Shaping a minibinder for a Marinobacterium ATPase

How do you cover a protein surface that is both greasy and polar? Our site, on an ATPase from Marinobacterium, mixes hydrocarbon side chains with backbone amides and charged groups. Burying the hydrocarbon is favorable, but every polar group stripped of its water needs a new partner.

Here is the target, possibly a single domain of the protein: MQHVLILTRLTPRSTHPGRVDELVGVTSDGRSLSIRSDAVQRVNVALLQHQQMPLILLCDQLQSAVLTDLEVPANALVSIIPLPANEVGALLREGKETLLLEEIRTQLG

And here is our starting minibinder, 65 residues long: LYVFIFKIKNKKQFKLFQDSLFDQIIASEDYYEKIKDLSEEEREKKLAKFWYDFFKELYLKMKNQ

Folding the sequences together gives this model.
């Protein structure tokens, strides 16, 4: 079983709580969630390449943390799938064989 | 940073998630066109709300199934 995390922003500014060491957010049920330092590097690369939002993270576990309610453990991040709206929509309109949706389908199982 | 967490337990939930996301990706292109003449700050704010509202509704829908 996998967890699908959708990282979104509620505001127009692109701000991280820490620079590259930790990302902290609030989950849909009000808990705090951190993404640990090894996983942060992978997420930051995706944010820089795809201008941030939304991002789909496939994780195979979430665990309780000391300073936050939840965390993504360092080795639990299976994949990162960026979702830039105007590029993805154009690919979906051009062909039913687009690899972007097939990639999401394959990774979700 | 705001995070929606979805558990995908079966093929029915996967199809609902995938179909809903596909439709919204298409709708986002139309929405981006509607707001293209706004300032960059206003566009980013509206797109952030657009996606937040979508994932909030999808989360509630899938949570109740």
């Amino acid at each position: 079983m996998q967890h699908v995390l959708i990282l979104t922003r509620l505001t127009p500014r692109s701000t991280h709580p820490g620079r590259v060491d930790e990302l902290v957010g609030v989950t849909s049920d009000g808990r705090s969630l951190s993404i640990r330092s090894d996983a942060v590097q992978r997420v930051n690369v995706a944010l820089l390449q795809h201008q941030q939002m939304p991002l789909i993270l496939l994780c195979d576990q979430l665990q309780s943390a000391v300073l936050t309610d939840l965390e993504v453990p360092a080795n639990a991040l299976v994949s990162i799938i960026p979702l830039p709206a105007n590029e993805v929509g154009a690919l979906l309109r051009e062909g039913k064989e687009t690899l972007l949706l097939e990639e999401i389908r394959t990774q979700l199982g | 940073l705001y995070v929606f967490i979805f558990k995908i337990k079966n093929k029915k939930q996967f199809k609902l998630f995938q179909d809903s996301l596909f439709d919204q990706i298409i709708a986002s292109e139309d929405y981006y066109e509607k707001i293209k003449d706004l300032s960059e700050e206003e566009r980013e704010k509206k797109l952030a709300k657009f996606w937040y509202d979508f994932f909030k509704e999808l989360y509630l829908k899938m949570k109740n199934q």

Every structure and every effect on binding described here is computed, not measured. Each round makes a few swaps in the current lead, the best design so far. Swaps always refer to the binder, and target residues are labelled as such.

Round 1. We begin with Phe4→Asp and Phe6→Ala in the binder's strand, and Phe14→Trp in its first helix. The starting design has no reliable placement on the target, so we cannot say what these phenylalanines touch. The variant underperforms in silico. It cannot be placed either, leaving no contacts to explain the result.

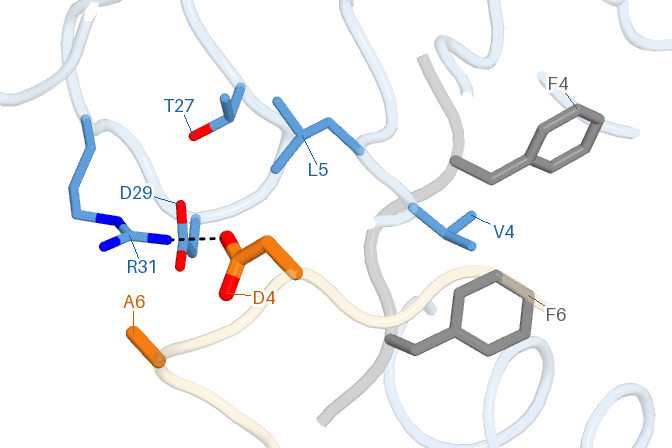
Phe4→Asp and Phe6→Ala near target Val4, Leu5 and Thr27, with the old binder overlaid on the new pose, old side chains gray, new ones orange and target residues blue. Each close-up shows one of several predicted models, with close polar atoms joined by dashes; the text counts only contacts that most of the models share.

Round 2. From the same unplaced start, we try Tyr2→Asp in the opening loop, Lys7→Pro in the strand and Phe14→Met in the first helix. In silico, this far outperforms the start and becomes the current lead. Asp2 makes backbone hydrogen bonds with target Thr8, Arg9 and Val26, Pro7 rests on target Met1, and Met14 only grazes the surface. The binder's strand now pairs with the target's backbone, which probably underlies the gain, though no single swap can claim it.

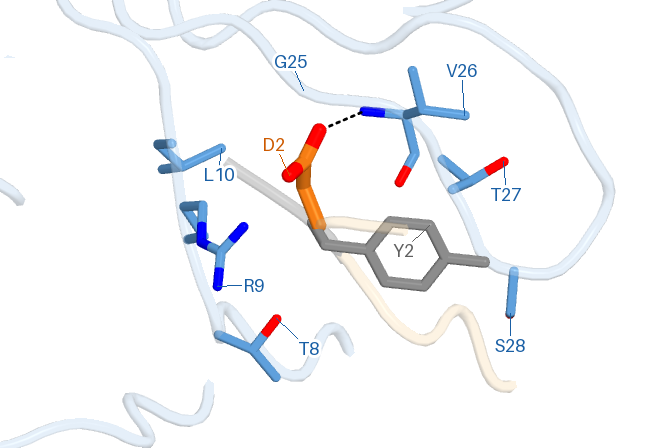
Tyr2→Asp beside target Thr8, Arg9, Gly25 and Val26.

Round 3. Next come Asp2→Glu, Met14→Phe and Phe22→Lys. Asp2 holds those hydrogen bonds, Met14 makes glancing contact, and Phe22, in the first helix, lies against target Leu101, Ile104 and Arg105. The design underperforms badly in silico. It no longer has a dependable pose, plausibly because lysine brings a positive charge to a greasy patch beside an arginine, although the other swaps may contribute.

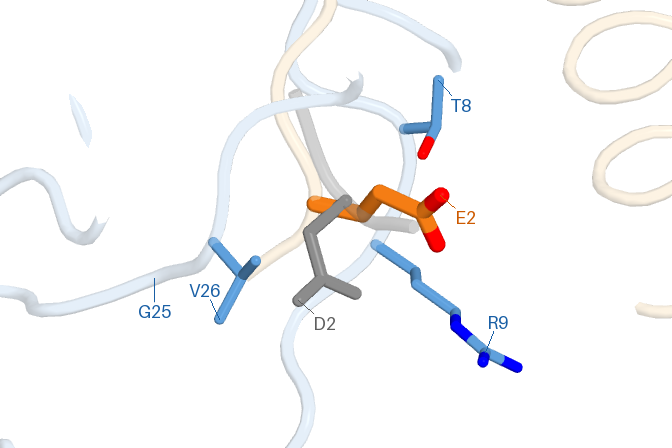
Asp2→Glu with target Thr8, Arg9, Gly25 and Val26.

Round 4. At the strand's far end we make Pro7→Glu and Ile8→Phe. Pro7 touches target Met1, while Ile8 pairs its backbone with target Gln2 and leans on target Val4. This pair underperforms by a wide margin in silico. Glu7 meets target His3 instead, Phe8 lacks the backbone bond, and binder Phe6 stops packing against target Val4. This end of the strand seems to have loosened.

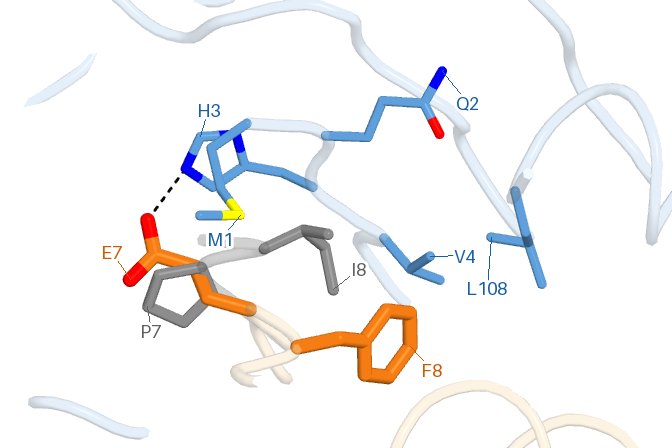
Pro7→Glu and Ile8→Phe near target Met1, Gln2, His3 and Val4.

Round 5. Now consider Phe6→Thr, Ser28→Val and Phe55→Met. Phe6 covers target Val4 and Ile6; binder Ser28, in the first helix, brushes target Val88; and Phe55, in the second helix, contacts target Ile6, Pro54 and Leu83. In silico, the variant underperforms severely. Its placement becomes uncertain, perhaps because two rings that shield target Ile6 disappear together.

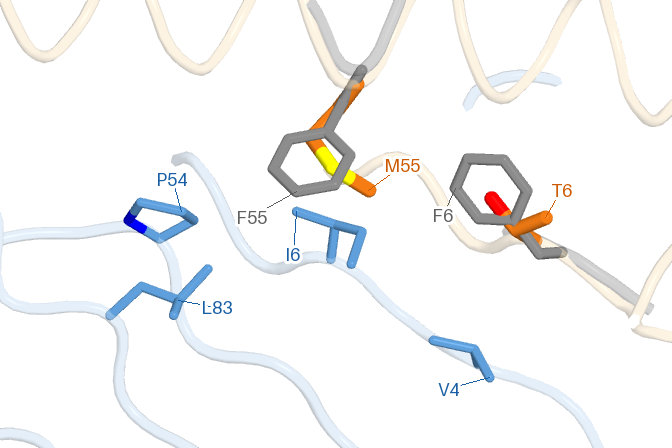
Phe55→Met and Phe6→Thr, overlaid on the earlier pose, with target Val4, Ile6, Pro54 and Leu83.

Round 6. The swaps are Ile5→Gln and Leu21→Met. From the strand, Ile5 touches target His3, Leu5, Thr27 and Asp29, while Leu21, in the first helix, skims target Ile56, Leu83 and Ile104. The current lead far outperforms this variant in silico. No trustworthy pose emerges. Isoleucine is nonpolar and favors strands, so glutamine may cost both packing and shape, but we cannot separate its effect from that of Met21.

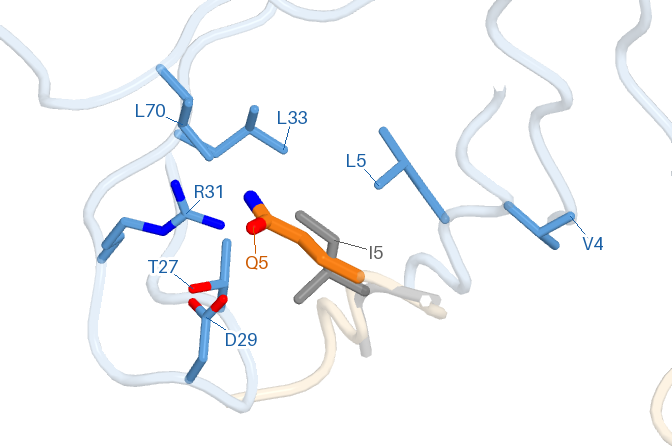
Ile5→Gln, overlaid on the earlier pose, among target Leu5, Thr27, Asp29 and Arg31.

Round 7. Two lysines enter the first helix, through Gln18→Lys and Glu29→Lys. Gln18 touches target Leu108 and hydrogen-bonds to target Arg105 and the backbone of target Gly109; Glu29 rests on target Leu92. The pair outperforms the current lead in silico, and both are carried forward. Lys18 keeps its predecessor's contacts except the arginine bond, and Lys29 adds a salt bridge to target Glu97. Reversing a charge near that acid is the likeliest benefit, though it is not tested alone.

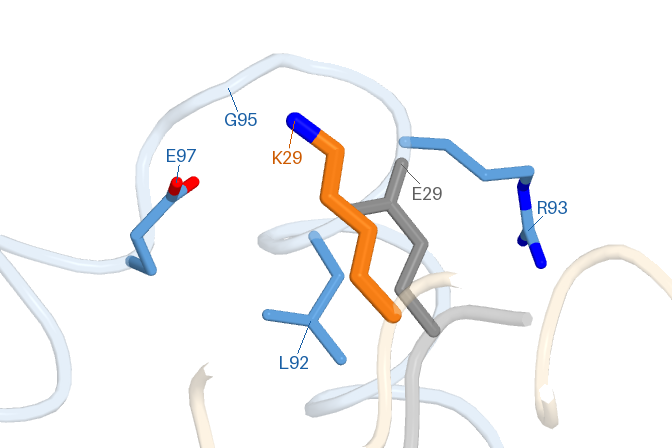
Glu29→Lys near target Leu92, Arg93 and Glu97.

Round 8. Here we have Phe4→Asp, Phe6→Val and Ser28→Thr. Phe4 lies over target Ile6, Thr8 and Ser28, Phe6 covers target Val4 and Ile6, and binder Ser28 just reaches target Leu92. The combination underperforms heavily in silico. Asp4 gains a hydrogen bond to target Ser28 and Thr28 settles on target Leu92, but the packing of both rings is gone. Positions 4 and 6 keep their backbone bonds, suggesting that strand pairing alone is not enough.

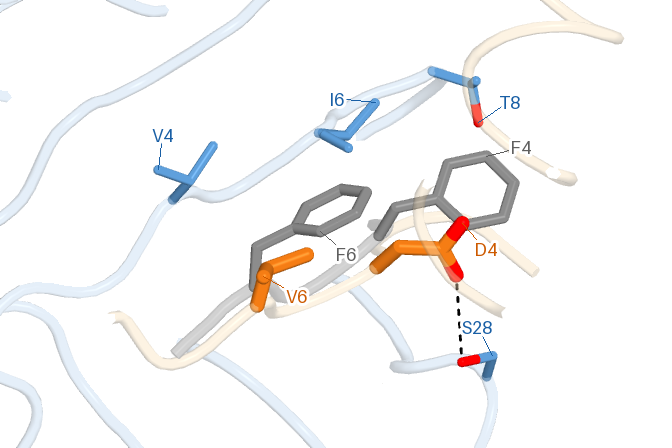
Phe4→Asp and Phe6→Val against target Val4, Ile6, Thr8 and Ser28.

Round 9. Take Asp2→Leu with Lys18→Phe. Asp2 bonds to target Thr8, Arg9 and Val26, and Lys18 contacts target Leu108 and Gly109. In silico, this design greatly underperforms. Leu2 stays bonded only to target Thr8, while Phe18 shifts to target Leu101 and Ile104 and gives up the bond to target Gly109. The new greasy contacts apparently fail to repay what is lost at the two sites.

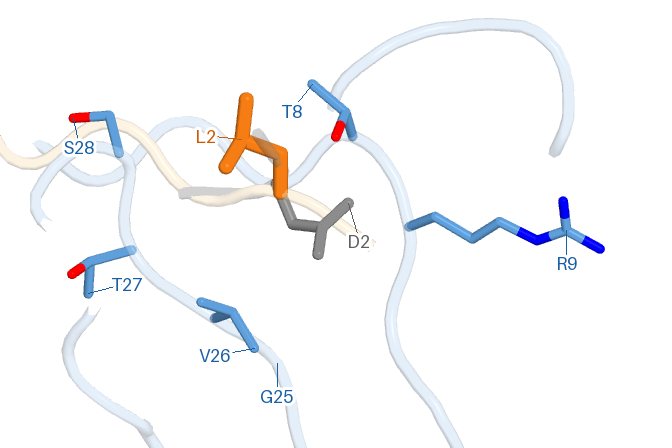
Asp2→Leu beside target Thr8, Arg9, Val26 and Thr27.

Round 10. Both swaps, Leu1→Glu and Asp2→Phe, sit in the opening loop, where Leu1 touches target Thr27 and Ser28 and Asp2 holds its hydrogen bonds. The variant roughly ties in silico, and the current lead stays. Phe2 takes over the packing on target Thr27 and Ser28, while Glu1 takes over the backbone bond to target Val26. That trade of jobs may explain the tie, and it shows that aspartate is not indispensable here.

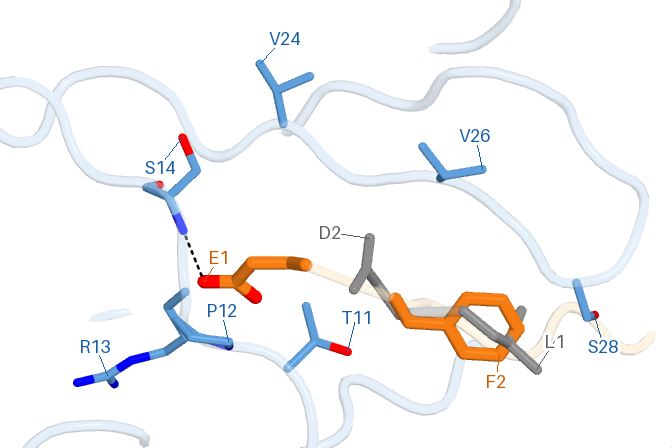
Asp2→Phe and Leu1→Glu near target Arg13, Val24, Val26 and Ser28.

Round 11. We turn to Asp2→Tyr, Val3→Ser and Leu47→Ser. Next to the hydrogen-bonded Asp2, Val3 nestles among target Leu5, Leu7, Thr27 and Leu33; Leu47, in the second helix, touches target Ala85. These swaps underperform sharply in silico, and the binder cannot be placed with confidence. Since position 2 has just tolerated a ring, I suspect the small, polar serine among the target's leucines, without clearing the other two swaps.

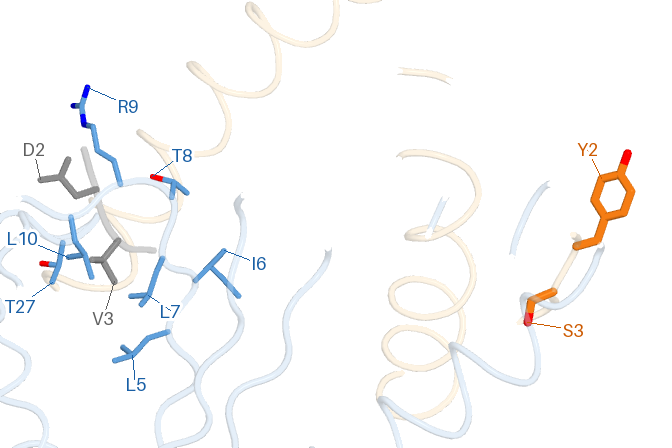
Asp2→Tyr and Val3→Ser, overlaid on the earlier pose, with target Leu5, Leu7, Arg9 and Thr27.

Round 12. This round combines Leu1→His, Phe4→Gln and Lys9→Val. Leu1 contacts target Thr27 and Ser28, Phe4 covers target Ile6, Thr8 and Ser28, and Lys9, in the loop after the strand, meets target Met1. The result underperforms in silico. His1 keeps the old contacts, but Gln4 retains only its backbone pairing, Val9 scarcely reaches the target, and neighboring Ile5 loses contacts too. Again, the missing ring at position 4 is a reasonable suspect.

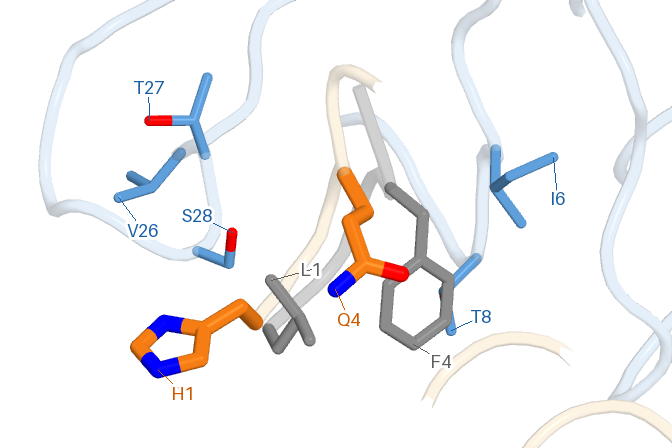
Phe4→Gln and Leu1→His with target Ile6, Thr8, Thr27 and Ser28.

Round 13. In the helices we make Lys18→Leu, Glu33→Leu and Phe55→Tyr. Lys18 contacts target Leu108 and Gly109, Glu33 grazes target Arg93, and Phe55 sits on target Ile6. In silico, the current lead outperforms this variant. Leu18 loses the hydrogen bond to target Gly109, Leu33 finds no lasting partner, and Tyr55 still touches target Ile6. The cost may lie in that lost bond, or in bringing a hydroxyl to a nonpolar surface.

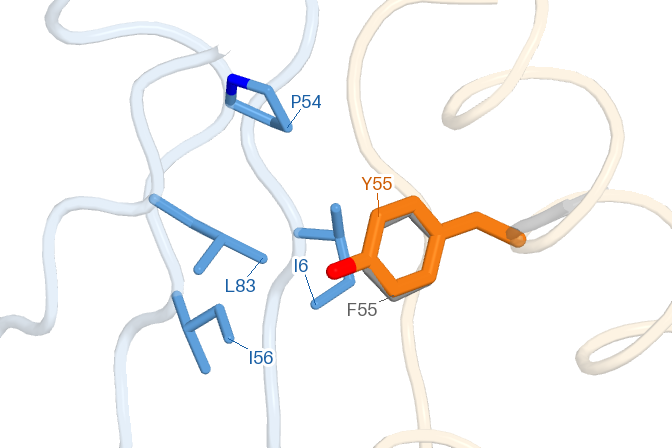
Phe55→Tyr near target Ile6, Pro54, Ile56 and Leu83.

Round 14. Staying in the helices, we try Ser28→Met, Tyr52→Leu and Phe55→Trp. Binder Ser28 hardly reaches target Leu92, Tyr52 touches target Thr8, and Phe55 touches target Ile6. This trio outperforms in silico and gives us a new current lead. Met28 spans target Ala85, Val88 and Leu92, Trp55 stays on target Ile6, and Leu52 has no persistent contact. Binder Tyr32 also gains a hydrogen bond to target Arg93. Methionine plausibly fills space that serine left open, though the credit belongs to the set.

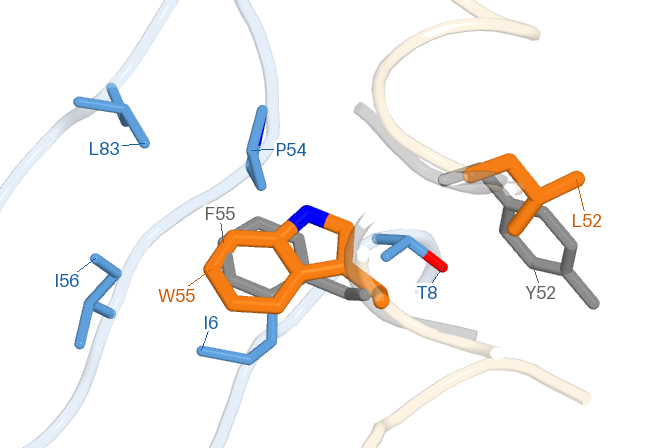
Phe55→Trp and Tyr52→Leu near target Ile6, Thr8, Pro54 and Leu83.

Round 15. Now we have Val3→Met, Phe22→Tyr and Trp55→Leu. Val3 occupies its leucine-lined pocket, Phe22 lies on target Leu101, Ile104 and Arg105, and Trp55 covers target Ile6. The variant underperforms in silico. Met3 keeps the pocket and Leu55 still meets target Ile6, but Tyr22 loses target Arg105 and binder Phe4 stops packing on target Ile6. A poorer fit is possible, though these modest shifts do not identify a cause.

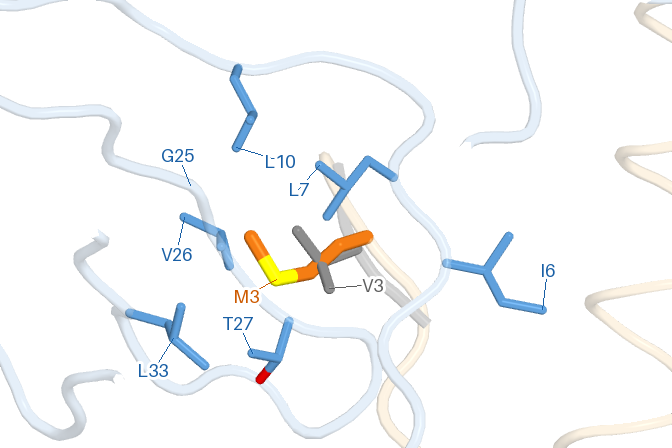
Val3→Met among target Leu7, Gly25, Thr27 and Leu33.

Round 16. Consider Asp2→Gly with Tyr32→Arg. In the current lead, Asp2 also forms a salt bridge with target Arg9, and Tyr32, in the first helix, leans on and hydrogen-bonds to target Arg93. In silico, the pair underperforms. Gly2 preserves the backbone pairing but cannot make the salt bridge, while Arg32 touches target Gly89 and sits close to target Arg93. We have probably removed an attraction and added a repulsion.

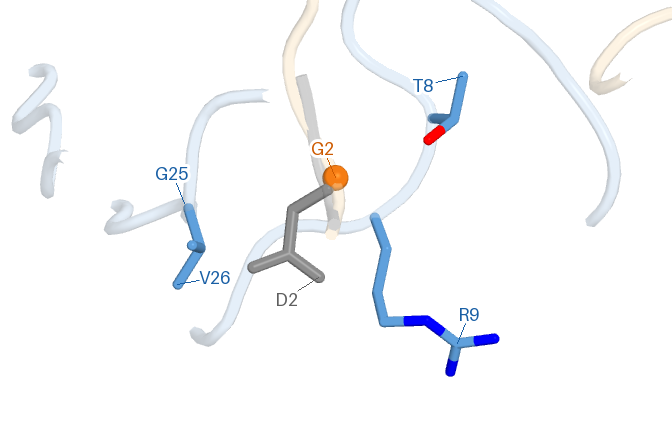
Asp2→Gly beside target Thr8, Arg9, Gly25 and Val26.

Round 17. The next swaps are Asp2→Glu, Lys9→His and Ile25→Leu. Asp2 bridges to target Arg9, Lys9 touches target Met1, and Ile25, in the first helix, presses on target Leu100 and Leu101. The design underperforms by a large margin in silico. Glu2 keeps the hydrogen bonds without the salt bridge, His9 stays on target Met1, and Leu25 loses target Leu101. Small errors of length and branching may add up, but the contacts do not fully explain so large a drop.

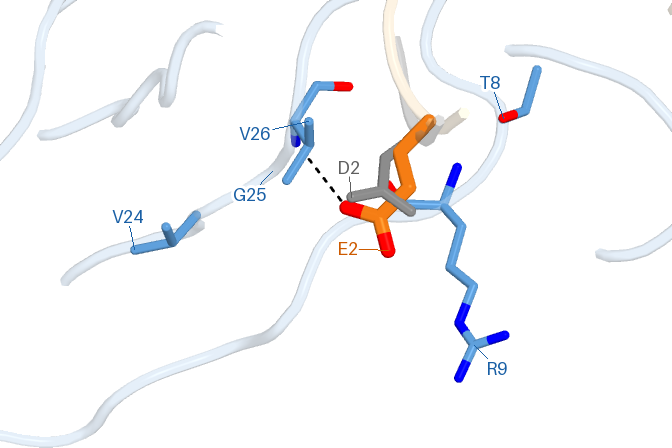
Asp2→Glu near target Thr8, Arg9, Val24 and Val26.

Round 18. Here the swaps are Leu1→Gln, Phe6→Met and Ile25→Tyr. Leu1 rests on target Thr27 and Ser28, Phe6 on target Val4 and Ile6, and Ile25 on target Leu100 and Leu101. In silico, the current lead outperforms this one by far. The variant has no reliable pose, so we can only infer that methionine replaces the flat ring poorly, or that tyrosine crowds the target's helix.

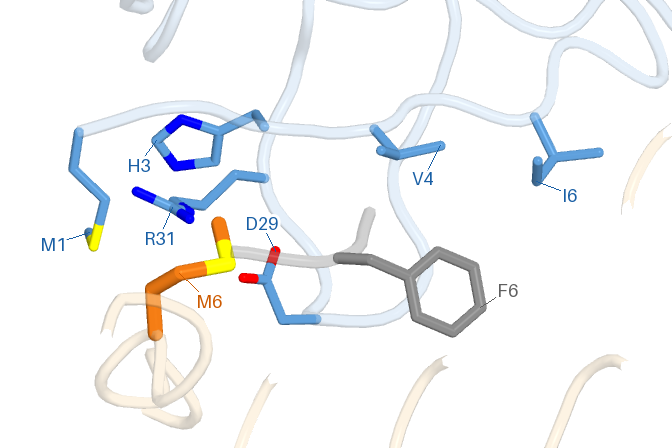
Phe6→Met, overlaid on the earlier pose, near target His3, Val4 and Ile6.

Round 19. We try Leu1→His, Ile25→Leu and Met28→Asn. Leu1 touches target Thr27 and Ser28, Ile25 touches target Leu100 and Leu101, and Met28 spans target Ala85, Val88 and Leu92. The variant underperforms in silico. His1 trades target Thr27 for a backbone hydrogen bond to target Thr8, Leu25 keeps both partners this time, and Asn28 reaches only target Leu92. That fits a preference for a long nonpolar side chain at position 28, without proving it.

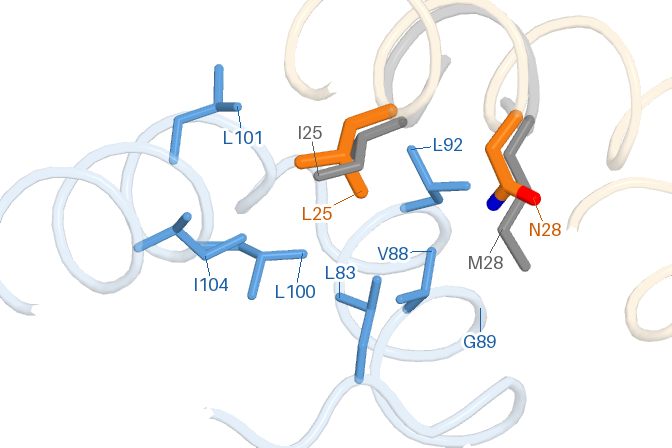
Ile25→Leu and Met28→Asn near target Val88, Leu92, Leu100 and Leu101.

The best design overall is the one from round 14. It carries Tyr2→Asp, Lys7→Pro, Phe14→Met, Gln18→Lys, Ser28→Met, Glu29→Lys, Tyr52→Leu and Phe55→Trp. It far outperforms the start in silico, and its interface is predicted with confidence.

Here is its sequence: LDVFIFPIKNKKQMKLFKDSLFDQIIAMKDYYEKIKDLSEEEREKKLAKFWLDFWKELYLKMKNQ

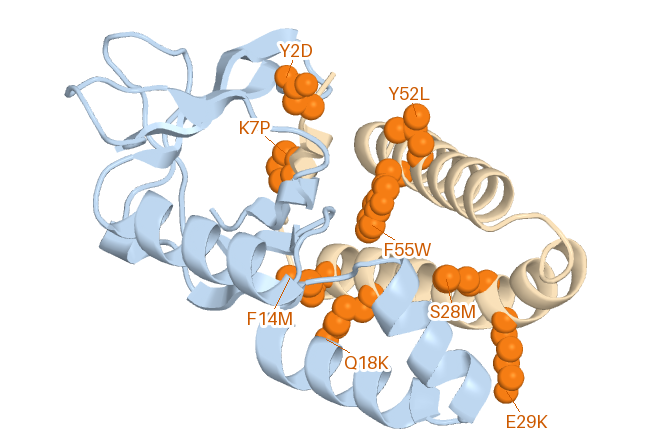
The whole final complex, with the target pale blue, the binder pale orange and side chains that differ from the start as orange spheres.

So what does this target want? Because the swaps come in groups, each preference is an inference. The predictions favor a binder strand that pairs with the target's backbone and covers it with nonpolar side chains: valine at 3 among target Leu5, Leu7 and Leu33, isoleucine at 5, and phenylalanines at 4 and 6 over the target's Val4 and Ile6 patch, with Pro7 and Ile8 holding the far end.

From the helices, they favor well-fitted hydrophobic groups: Phe22 and Ile25 around target Leu101, a long methionine at 28 reaching target Ala85, Val88 and Leu92, and tryptophan or phenylalanine at 55 on target Ile6. Around the rim, they favor matched polar partners, with Lys18 at target Gly109, Lys29 at target Glu97, Tyr32 at target Arg93 and Asp2 at target Arg9, although the opening loop can find another arrangement.

What the predictions disfavor is shrinking the strand's nonpolar side chains or making them polar, and placing positive charge beside target Arg93 or Arg105. Even swaps within a chemical family deserve caution, since the modelled interface appears sensitive to shape as well as chemistry.